# Reading the interface of a minibinder against RuvA

The target was the Holliday junction branch migration complex subunit RuvA from the Patescibacteria group: MIAYLKGTIIIKKEKFIVLDVKGIGYKVFLSKKALSNLPAIGDDLKIFCFLNVRENAMELYGFLDEKELEFFEILDSIRGIGPKAALEISSLGPLDNLKERILKQDENIFAGIPGIGKKKAMAIILELSGKLRDISKEKKISSTDEAEEGLINLGFPRQKAKLALSKVSKNIKETEQKIKESLKILGK

The starting design was a 92-residue helical minibinder: SEEELRRELLRELGDLNAELSRYVGELKRRGVRPDDERVVDRFFRRLIRLYRRIAEGDYLFNRRDRRFVKANMNNIAQNFVYLYEEIEKAKQ

Predicted structure:
């Protein structure tokens, strides 16, 4: 099993790249979004990988973000989703970013993904809603981790975000309030 | 539609940044501190509602859009840091 590759991009095509890893060219399928966000040919790239094994083929799927690979694995477990469709859907972002749209049953989440019509989109949304419920029962993602990412997205360095959050009262449990209190602290 | 959502998100972000910057600029021009934390909190609630929608909508954005988002978010964040610092000074 290949978990990740780090190498040089030598070929870009419509649906895949060839990544040179110390003289071995790996053909890695990527989503359309990932292909449009790659560095230039000749640049280094680290990608997370999923080896898709079929009766007559082995295909390597690549992901720029580990959380997109995790989302792909959830999608791949859903009956009726082909691996190429799962690859494209996973590029919409980590499952956490799609929660509200999935829970609202927004059938337009998958608009523009080939092979995903309105009926199939709703089936996928129903399966993902069940997975979200199961993950929430097991999940221990802290509001501090969410607040840290929020501050980073606002443009603060990670070290400053961590320091500010470490000074926030532990009685404050909501992510939004942690961000607000951190902004007060980041003022000095 | 996705194009409509993209446009709405970018417009809402630009509007928030412009309105917040105008508010901060008025305070600095007059040499006064923010005297109503509720005004600042209303801006903050708009940021929080919008920030999550921007993160969820990242798949809609091209490279230019992401530069726009980053620049506007940075400016918004710095203005909030200023406003909350001034509010805290006024409480001392």
């Amino acid at each position: 099993m290949i978990a990740y590759l780090k190498g040089t991009i030598i070929i870009k095509k419509e649906k895949f790249i060839v990544l040179d890893v110390k003289g071995i060219g790996y053909k890695v399928f990527l989503s359309k979004k990932a292909l449009s966000n790659l560095p230039a040919i000749g640049d280094d790239l680290k990608i997370f990988c999923f080896l898709n094994v079929r009766e007559n083929a082995m295909e390597l799927y690549g992901f720029l973000d580990e959380k997109e690979l995790e989302f792909f694995e959830i999608l791949d477990s859903i009956r009726g989703i082909g691996p190429k469709a799962a690859l494209e859907i996973s590029s919409l972002g980590p499952l956490d970013n799609l929660k509200e749209r999935i829970l609202k049953q927004d059938e337009n989440i998958f608009a523009g993904i080939p092979g995903i019509g309105k009926k199939k989109a709703m089936a996928i949304i129903l399966e993902l809603s069940g997975k979200l419920r199961d993950i929430s029962k097991e999940k221990k993602i802290s509001s501090t981790d969410e607040a840290e990412e929020g501050l980073i997205n606002l443009g603060f360095p990670r070290q400053k975000a961590k320091l500010a959050l470490s000074k926030v009262s532990k009685n404050i449990k909501e992510t939004e309030q942690k961000i607000k209190e951190s902004l007060k602290i980041l003022g000095k | 539609s996705e194009e409509e959502l993209r446009r709405e998100l970018l417009r809402e972000l630009g509007d928030l940044n412009a309105e917040l910057s105008r508010y901060v600029g008025e305070l600095k021009r007059r040499g006064v501190r923010p005297d109503d934390e509720r005004v600042v909190d209303r801006f903050f609630r708009r940021l929080i509602r919008l920030y999550r929608r921007i993160a969820e909508g990242d798949y809609l954005f091209n490279r230019r859009d992401r530069r726009f988002v980053k620049a506007n978010m940075n400016n918004i964040a710095q203005n909030f840091v200023y406003l909350y610092e001034e509010i805290e000074k006024a409480k001392q």

The site included two helical stretches of the target, Glu146 to Leu154 and Thr175 to Gly187, and the loop residues Gly155 and Phe156. Hydrophobic and charged side chains were mixed there, as they were around target Asn97 and Arg101. Every structure and binding outcome described here was computed rather than measured.

Each variant was made from the best design so far, the incumbent, and compared with it.

## 1. Positions 52 and 85

Binder arginine 52 in helix 2 was changed to methionine, and glutamate 85 in helix 3 to alanine. The starting design had no reliable placement, so their original contacts were unknown. After these changes, predicted affinity was about level with the start, which remained the incumbent. Ala85 rested against target Gly187, while Met52 found no lasting partner.

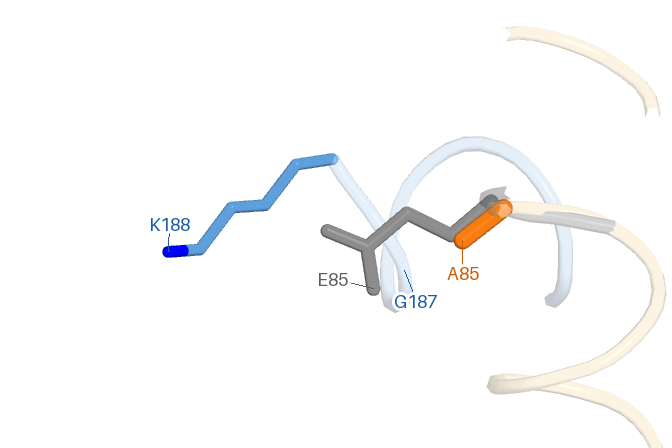
Glutamate 85 (gray) to alanine (orange), with target Gly187 and Lys188 in blue. The close-ups each come from a single predicted structure, whose polar contacts are dashed; the text follows the consensus of the predictions, so the two can differ.

## 2. Positions 48 and 73

Isoleucine 48 in helix 2 went to tyrosine, and methionine 73 in helix 3 to leucine, again from unknown contacts. In predicted binding, the pair made the binder far superior, and it became the incumbent.

Tyr48 lay against target Glu176 and Ile179, and Leu73 against target Leu154. A broad ring and a branched hydrocarbon plausibly gave each helix a foothold, though their contributions could not be separated.

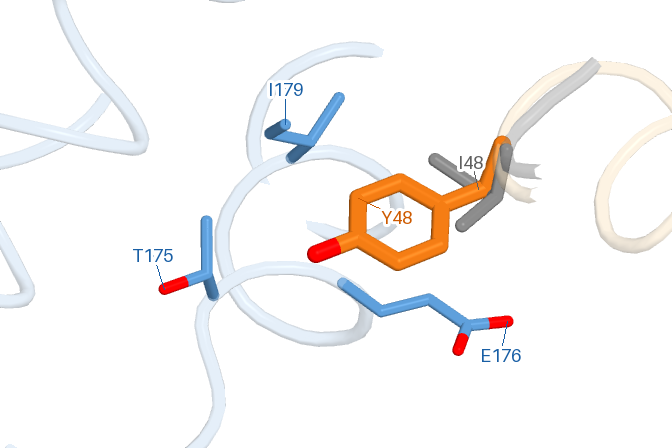
Isoleucine 48 to tyrosine, with target Thr175, Glu176 and Ile179.

## 3. Positions 74 and 77

In helix 3, asparagine 74 went to tryptophan and alanine 77 to tyrosine. Asn74 had grazed target Asn153, Leu154 and Gly155, while Ala77 sat against target Leu154 and Phe156. The changes greatly hindered modelled binding, leaving no dependable pose. Two large rings probably demanded more room than this close approach allowed.

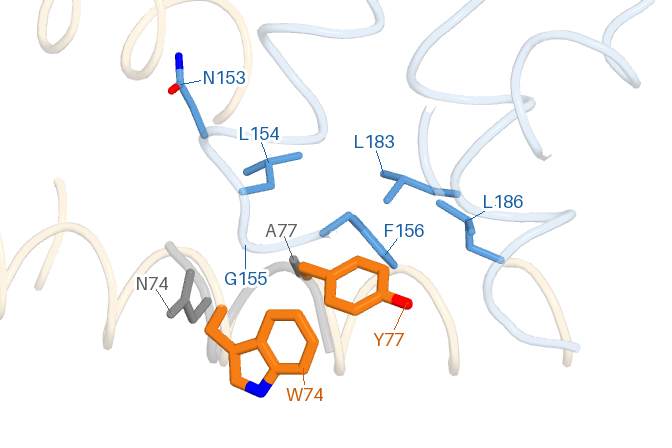
Asparagine 74 to tryptophan and alanine 77 to tyrosine, with target Asn153 to Phe156, Leu183 and Leu186.

## 4. Positions 85 and 88

Glutamate 85 to alanine returned, alongside glutamate 88 to aspartate. Glu85 had only brushed target Gly187, and Glu88, further along helix 3, had no steady partner. The prediction was stronger binding, and both changes were kept.

Ala85 settled onto target Gly187, and Asp88 just reached target Lys188. A methyl group may suit the backbone that a glycine leaves exposed, although Ala85 had brought no evident gain in variant 1, with a different background and companion.

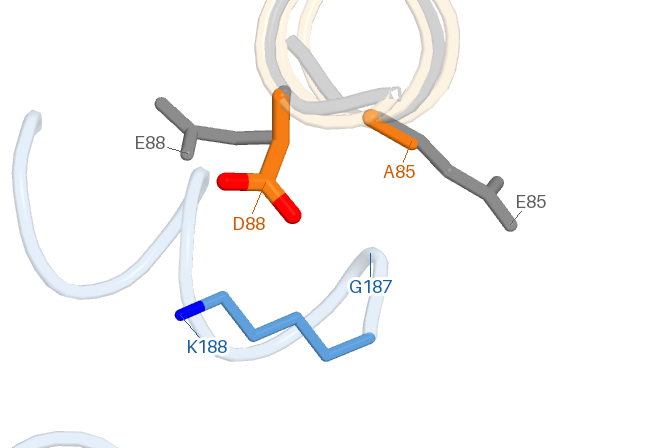
Glutamate 85 to alanine and glutamate 88 to aspartate, with target Gly187 and Lys188.

## 5. Positions 78 and 84

In helix 3, glutamine 78 went to isoleucine and tyrosine 84 to asparagine. Gln78 had skimmed target Phe156, and Tyr84 had lain against target Lys180 and Lys184. Afterward, the binder showed a loss in predicted affinity and was set aside.

Ile78 made no stable contact. Asn84 still met target Lys184 and hydrogen-bonded to the backbone of target Leu183, and binder Leu47 gained packing against target Leu154. However, binder Glu37 lost its salt bridge to target Lys184, and Ala85 its fit against target Gly187. The new contacts apparently did not repay those losses.

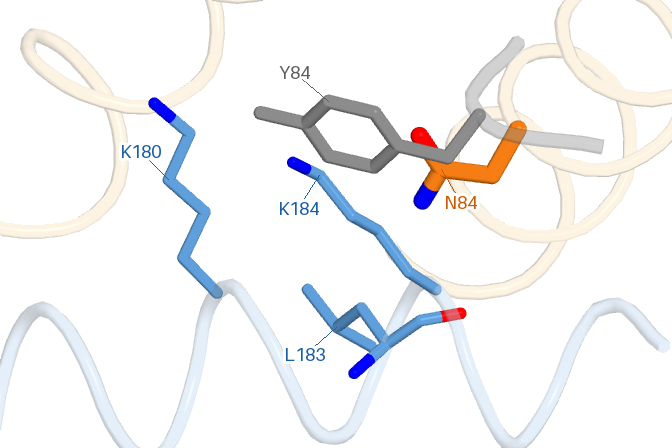
Tyrosine 84 to asparagine, with target Lys180, Leu183 and Lys184.

## 6. Positions 42 and 74

Arginine 42, unengaged in helix 2, went to glutamate, and asparagine 74, at the edge of target Asn153 to Gly155, went to histidine. Computed binding was on par with the incumbent, which stayed. Glu42 remained free and His74 grazed target Leu154 and Gly155, suggesting that neither position contributed much.

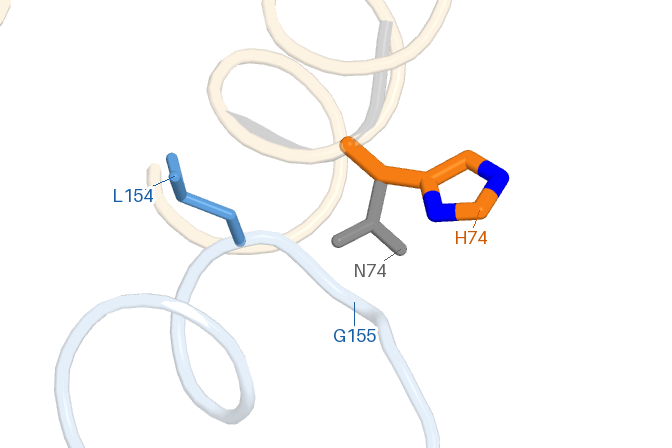
Asparagine 74 to histidine, with target Leu154 and Gly155.

## 7. Positions 47 and 81

Leucine 47 in helix 2 went to phenylalanine, and valine 81 in helix 3 to methionine. Leu47 had lightly touched target Leu154, while Val81 nestled against target Phe156 and Leu186. The pair was predicted to be neutral and was not kept.

Phe47 pressed against target Leu154, and Met81 additionally reached target Leu183 and Gly187, but binder Phe80 and Ala85 lost their packing on those two residues. The extra bulk seemingly just redistributed contact.

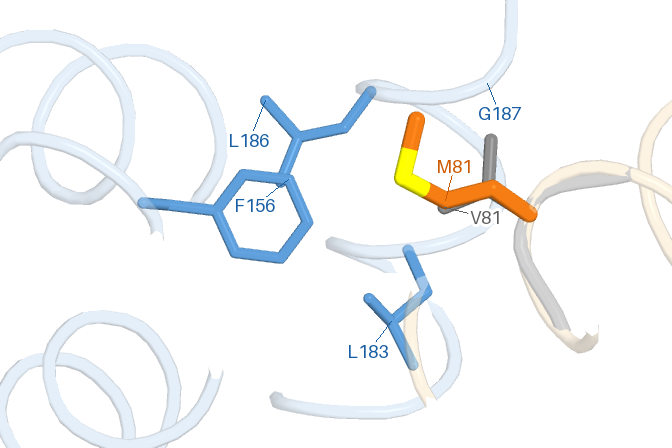
Valine 81 to methionine, with target Phe156, Leu183, Leu186 and Gly187.

## 8. Positions 45 and 49

Arginines 45 and 49 in helix 2 both went to serine. The first had brushed target Glu176, and the second had no regular partner. These changes left expected binding about as it was, and the incumbent stood. The serines repeated the same contact pattern, so neither positive charge appeared necessary.

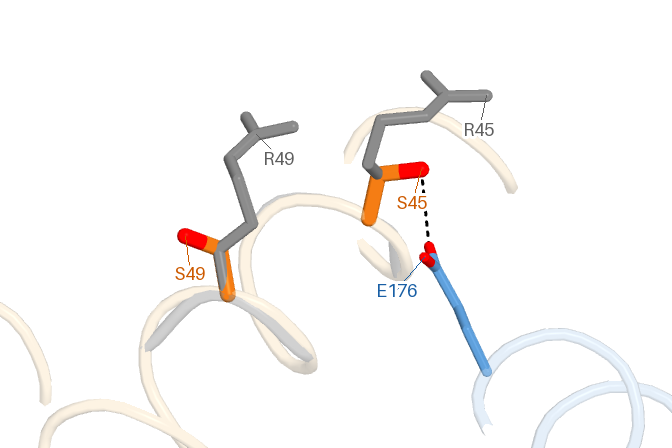
Arginines 45 and 49 to serine, with target Glu176.

## 9. Positions 45 and 81

Arginine 45, at the fringe of target Glu176, went to tyrosine, and valine 81, seated on target Phe156 and Leu186, to glutamine. Predicted affinity then fell sharply, and the binder could not be placed reliably. Since methionine had been tolerated at 81, a polar amide on a hydrophobic patch was a likelier problem than length, although Tyr45 may have contributed.

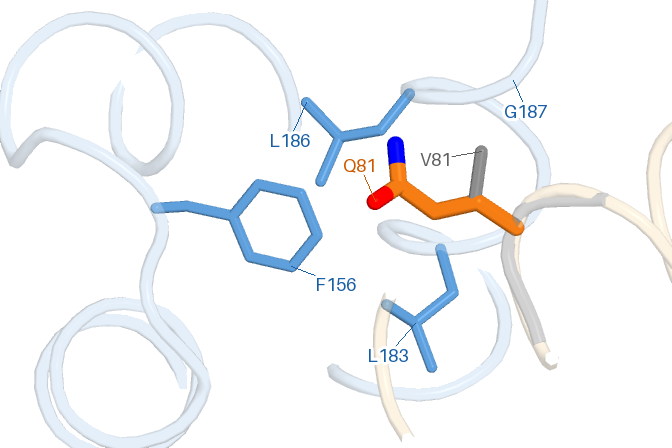
Valine 81 to glutamine, with target Phe156, Leu183, Leu186 and Gly187.

## 10. Positions 48 and 85

Tyrosine 48, against target Glu176 and Ile179, went to phenylalanine, and alanine 85, against target Gly187, to threonine. In modelled binding, this made the binder far inferior to the incumbent.

Phe48 kept those partners and added target Thr175. Thr85 scarcely reached target Gly187, while binder Phe80 and Val81 lost their packing on target Leu183 and Leu186, respectively. Branched threonine may have lifted helix 3, but a role for the missing tyrosine hydroxyl could not be excluded.

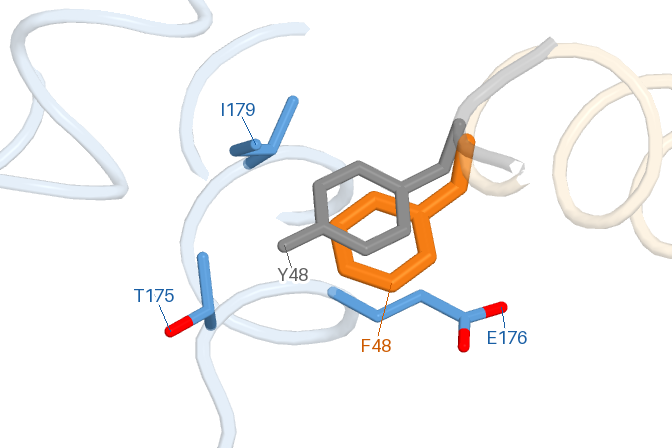
Tyrosine 48 to phenylalanine, with target Thr175, Glu176 and Ile179.

## 11. Positions 44 and 85

Phenylalanine 44 in helix 2 went to lysine, and alanine 85 to histidine. Phe44 had covered target Glu176, Ile179, Lys180 and Leu183, and Ala85 had met target Gly187. The pair severely hindered predicted binding, and no trustworthy pose emerged. Either a charge against hydrophobic side chains or a ring in alanine's small space could have been responsible.

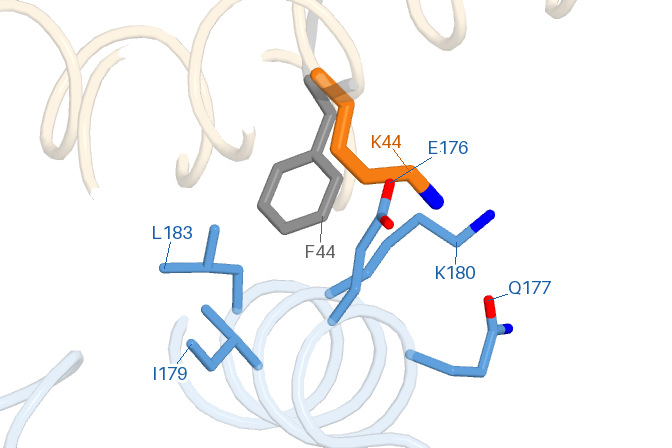
Phenylalanine 44 to lysine, with target Glu176, Ile179, Lys180 and Leu183.

## 12. Positions 69 and 84

In helix 3, valine 69, which had no steady contact, went to isoleucine, and tyrosine 84, on target Lys180 and Lys184, to tryptophan. The prediction was essentially unchanged binding, so the incumbent stayed.

The pose shifted, with Ile69 still unengaged. Trp84 kept both lysines and gained target Leu183, which binder Phe80 gave up. Either aromatic ring probably suited the lysines' hydrocarbon stems.

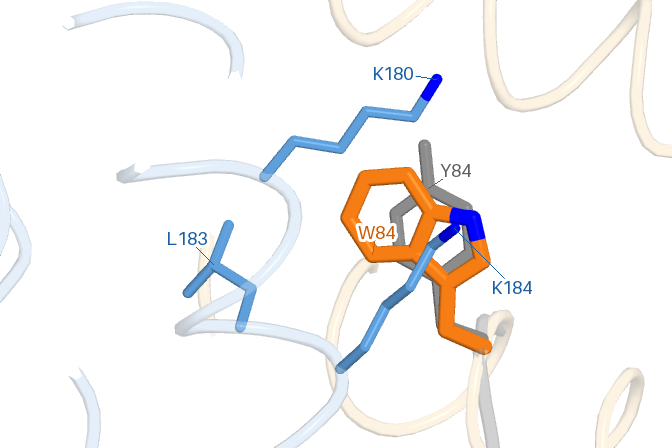
Tyrosine 84 to tryptophan, with target Lys180, Leu183 and Lys184.

## 13. Positions 37 and 48

In helix 2, glutamate 37 went to valine and tyrosine 48 to asparagine. Glu37 had formed a salt bridge with target Lys184, and Tyr48 had rested on target Glu176 and Ile179. The binder showed a large loss in computed affinity and had no convincing placement. Removing a charge pair and a broad packing surface together was the likely cause.

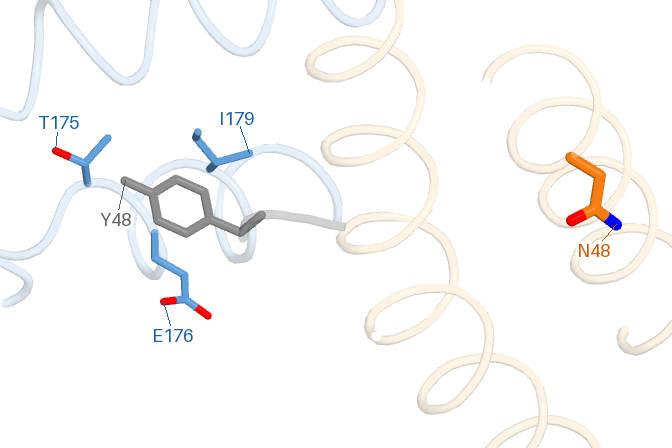
Tyrosine 48 to asparagine, with target Thr175, Glu176 and Ile179.

## 14. Positions 45 and 55

Arginine 45, in faint contact with target Glu176, went to serine, and alanine 55, unengaged in helix 2, to methionine. Predicted binding was superior to the incumbent's, and both changes were carried forward.

Ser45 hydrogen-bonded to target Glu176, the Met55 backbone hydrogen-bonded to target Asn97, and binder Asp41 gained packing against target Lys180. Ser45 had made no such bond in variant 8, so Met55 may have helped reseat the helix, though the contacts revealed no role for its side chain.

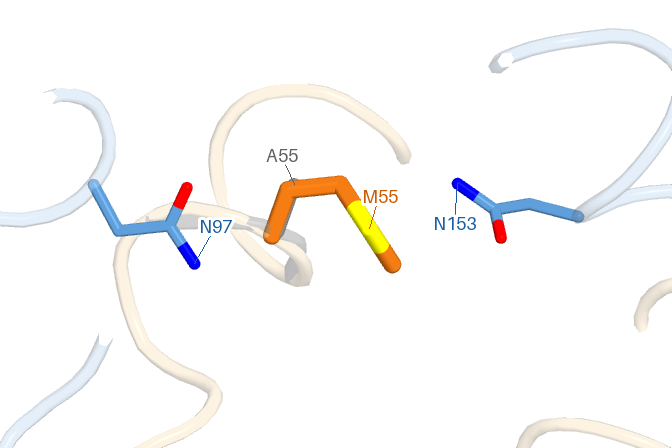
Alanine 55 to methionine, with target Asn97 and Asn153.

## 15. Positions 58 and 80

Aspartate 58 in helix 2 went to tyrosine, and phenylalanine 80 in helix 3 to lysine. Asp58 had skirted target Lys33 and Asn97, while Phe80 leaned on target Leu183. The changes hindered modelled binding greatly and left the pose uncertain. A charge facing that leucine was a plausible cause, although Tyr58 was never tested alone.

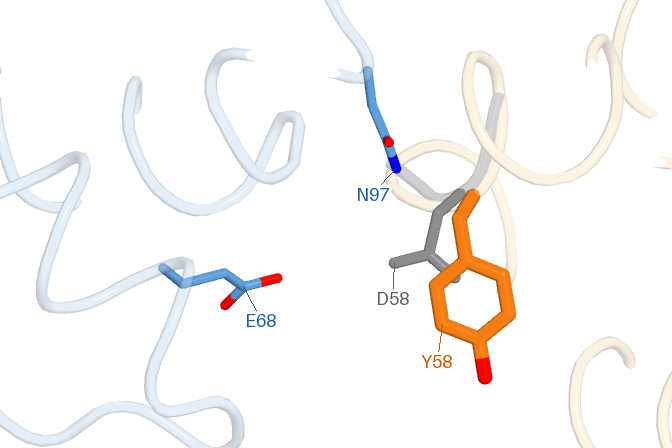
Aspartate 58 to tyrosine, with target Glu68 and Asn97.

## 16. Positions 63 and 77

In helix 3, arginine 63 went to glutamate and alanine 77 to glycine. Arg63 had hydrogen-bonded to the backbone of target Leu38, and Ala77 had fitted against target Leu154 and Phe156. The pair left predicted binding much the same and was not adopted.

Glu63 lost the bond, Gly77 only grazed the target, and Asp41 lost its packing on target Lys180. In possible compensation, binder Leu47 met target Leu154 more closely, and binder Asn74 hydrogen-bonded to the backbone of target Gly155.

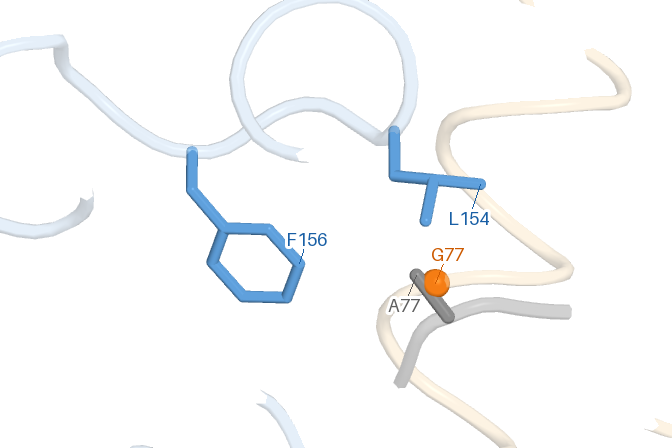
Alanine 77 to glycine, with target Leu154 and Phe156.

## 17. Positions 41 and 44

In helix 2, aspartate 41 went to proline and phenylalanine 44 to aspartate. Asp41 had packed against target Lys180 in a salt bridge, and Phe44 had spanned target Glu176, Ile179, Lys180 and Leu183. Afterward, expected affinity dropped steeply, with no reliable pose. Proline could have strained the helix while removing the bridge, and Asp44 probably suited neither the hydrophobic patch nor the nearby target glutamate.

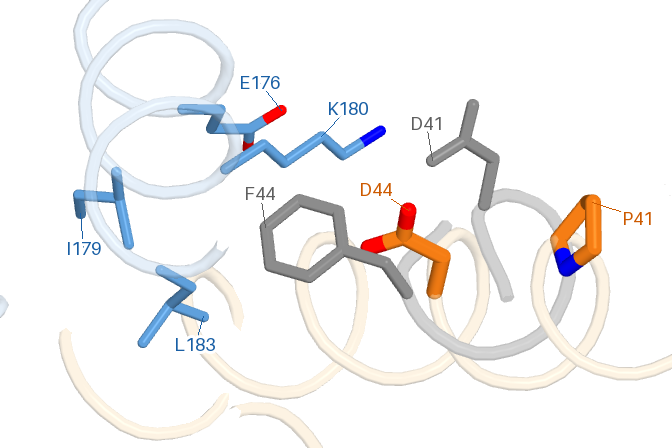
Aspartate 41 to proline and phenylalanine 44 to aspartate, with target Glu176, Ile179, Lys180 and Leu183.

## What this target wanted

Variant 14 ranked best, far above the start in predicted binding. It carried Ser45, Tyr48, Met55, Leu73, Ala85 and Asp88.

Its sequence was: SEEELRRELLRELGDLNAELSRYVGELKRRGVRPDDERVVDRFFSRLYRLYRRIMEGDYLFNRRDRRFVKANLNNIAQNFVYLYAEIDKAKQ

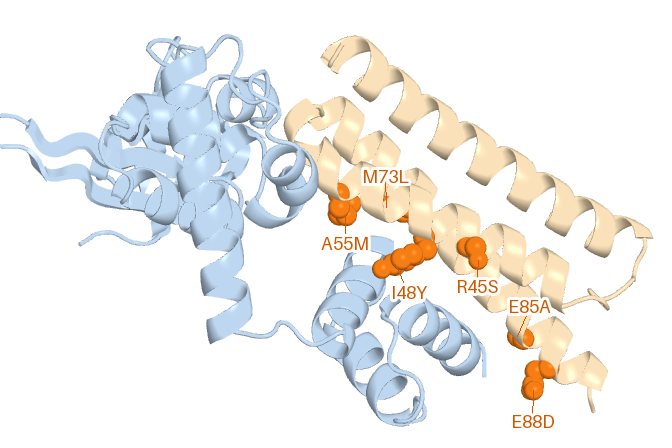
The final complex, with the target pale blue, the binder pale orange and side chains that differ from the start as orange spheres.

Because changes came in pairs, preferences at single positions remained inferences. On helix 2, the predictions favored aromatic Phe44 and Tyr48 over target Glu176 and Ile179. On helix 3, they favored hydrophobic residues at 73, 80 and 81 against target Leu154, Phe156, Leu183 and Leu186, an aromatic ring at 84 along target Lys180 and Lys184, and small residues at 77 and 85.

Polar contacts surrounded this core in the final model. Binder Glu2, Glu37 and Asp41 formed salt bridges with target Arg101, Lys184 and Lys180, respectively. Binder Ser45, Tyr51 and Tyr59 hydrogen-bonded to target Glu176, Asn153 and Arg101, though positions 2, 51 and 59 were never varied.

The predictions argued against charged or small polar replacements for the rings at 44, 48, 80 and 84, an amide at 81, bulk at 77 or 85, and proline at 41. They favored preserving the close hydrophobic fit of both helices, with complementary polar groups around its rim.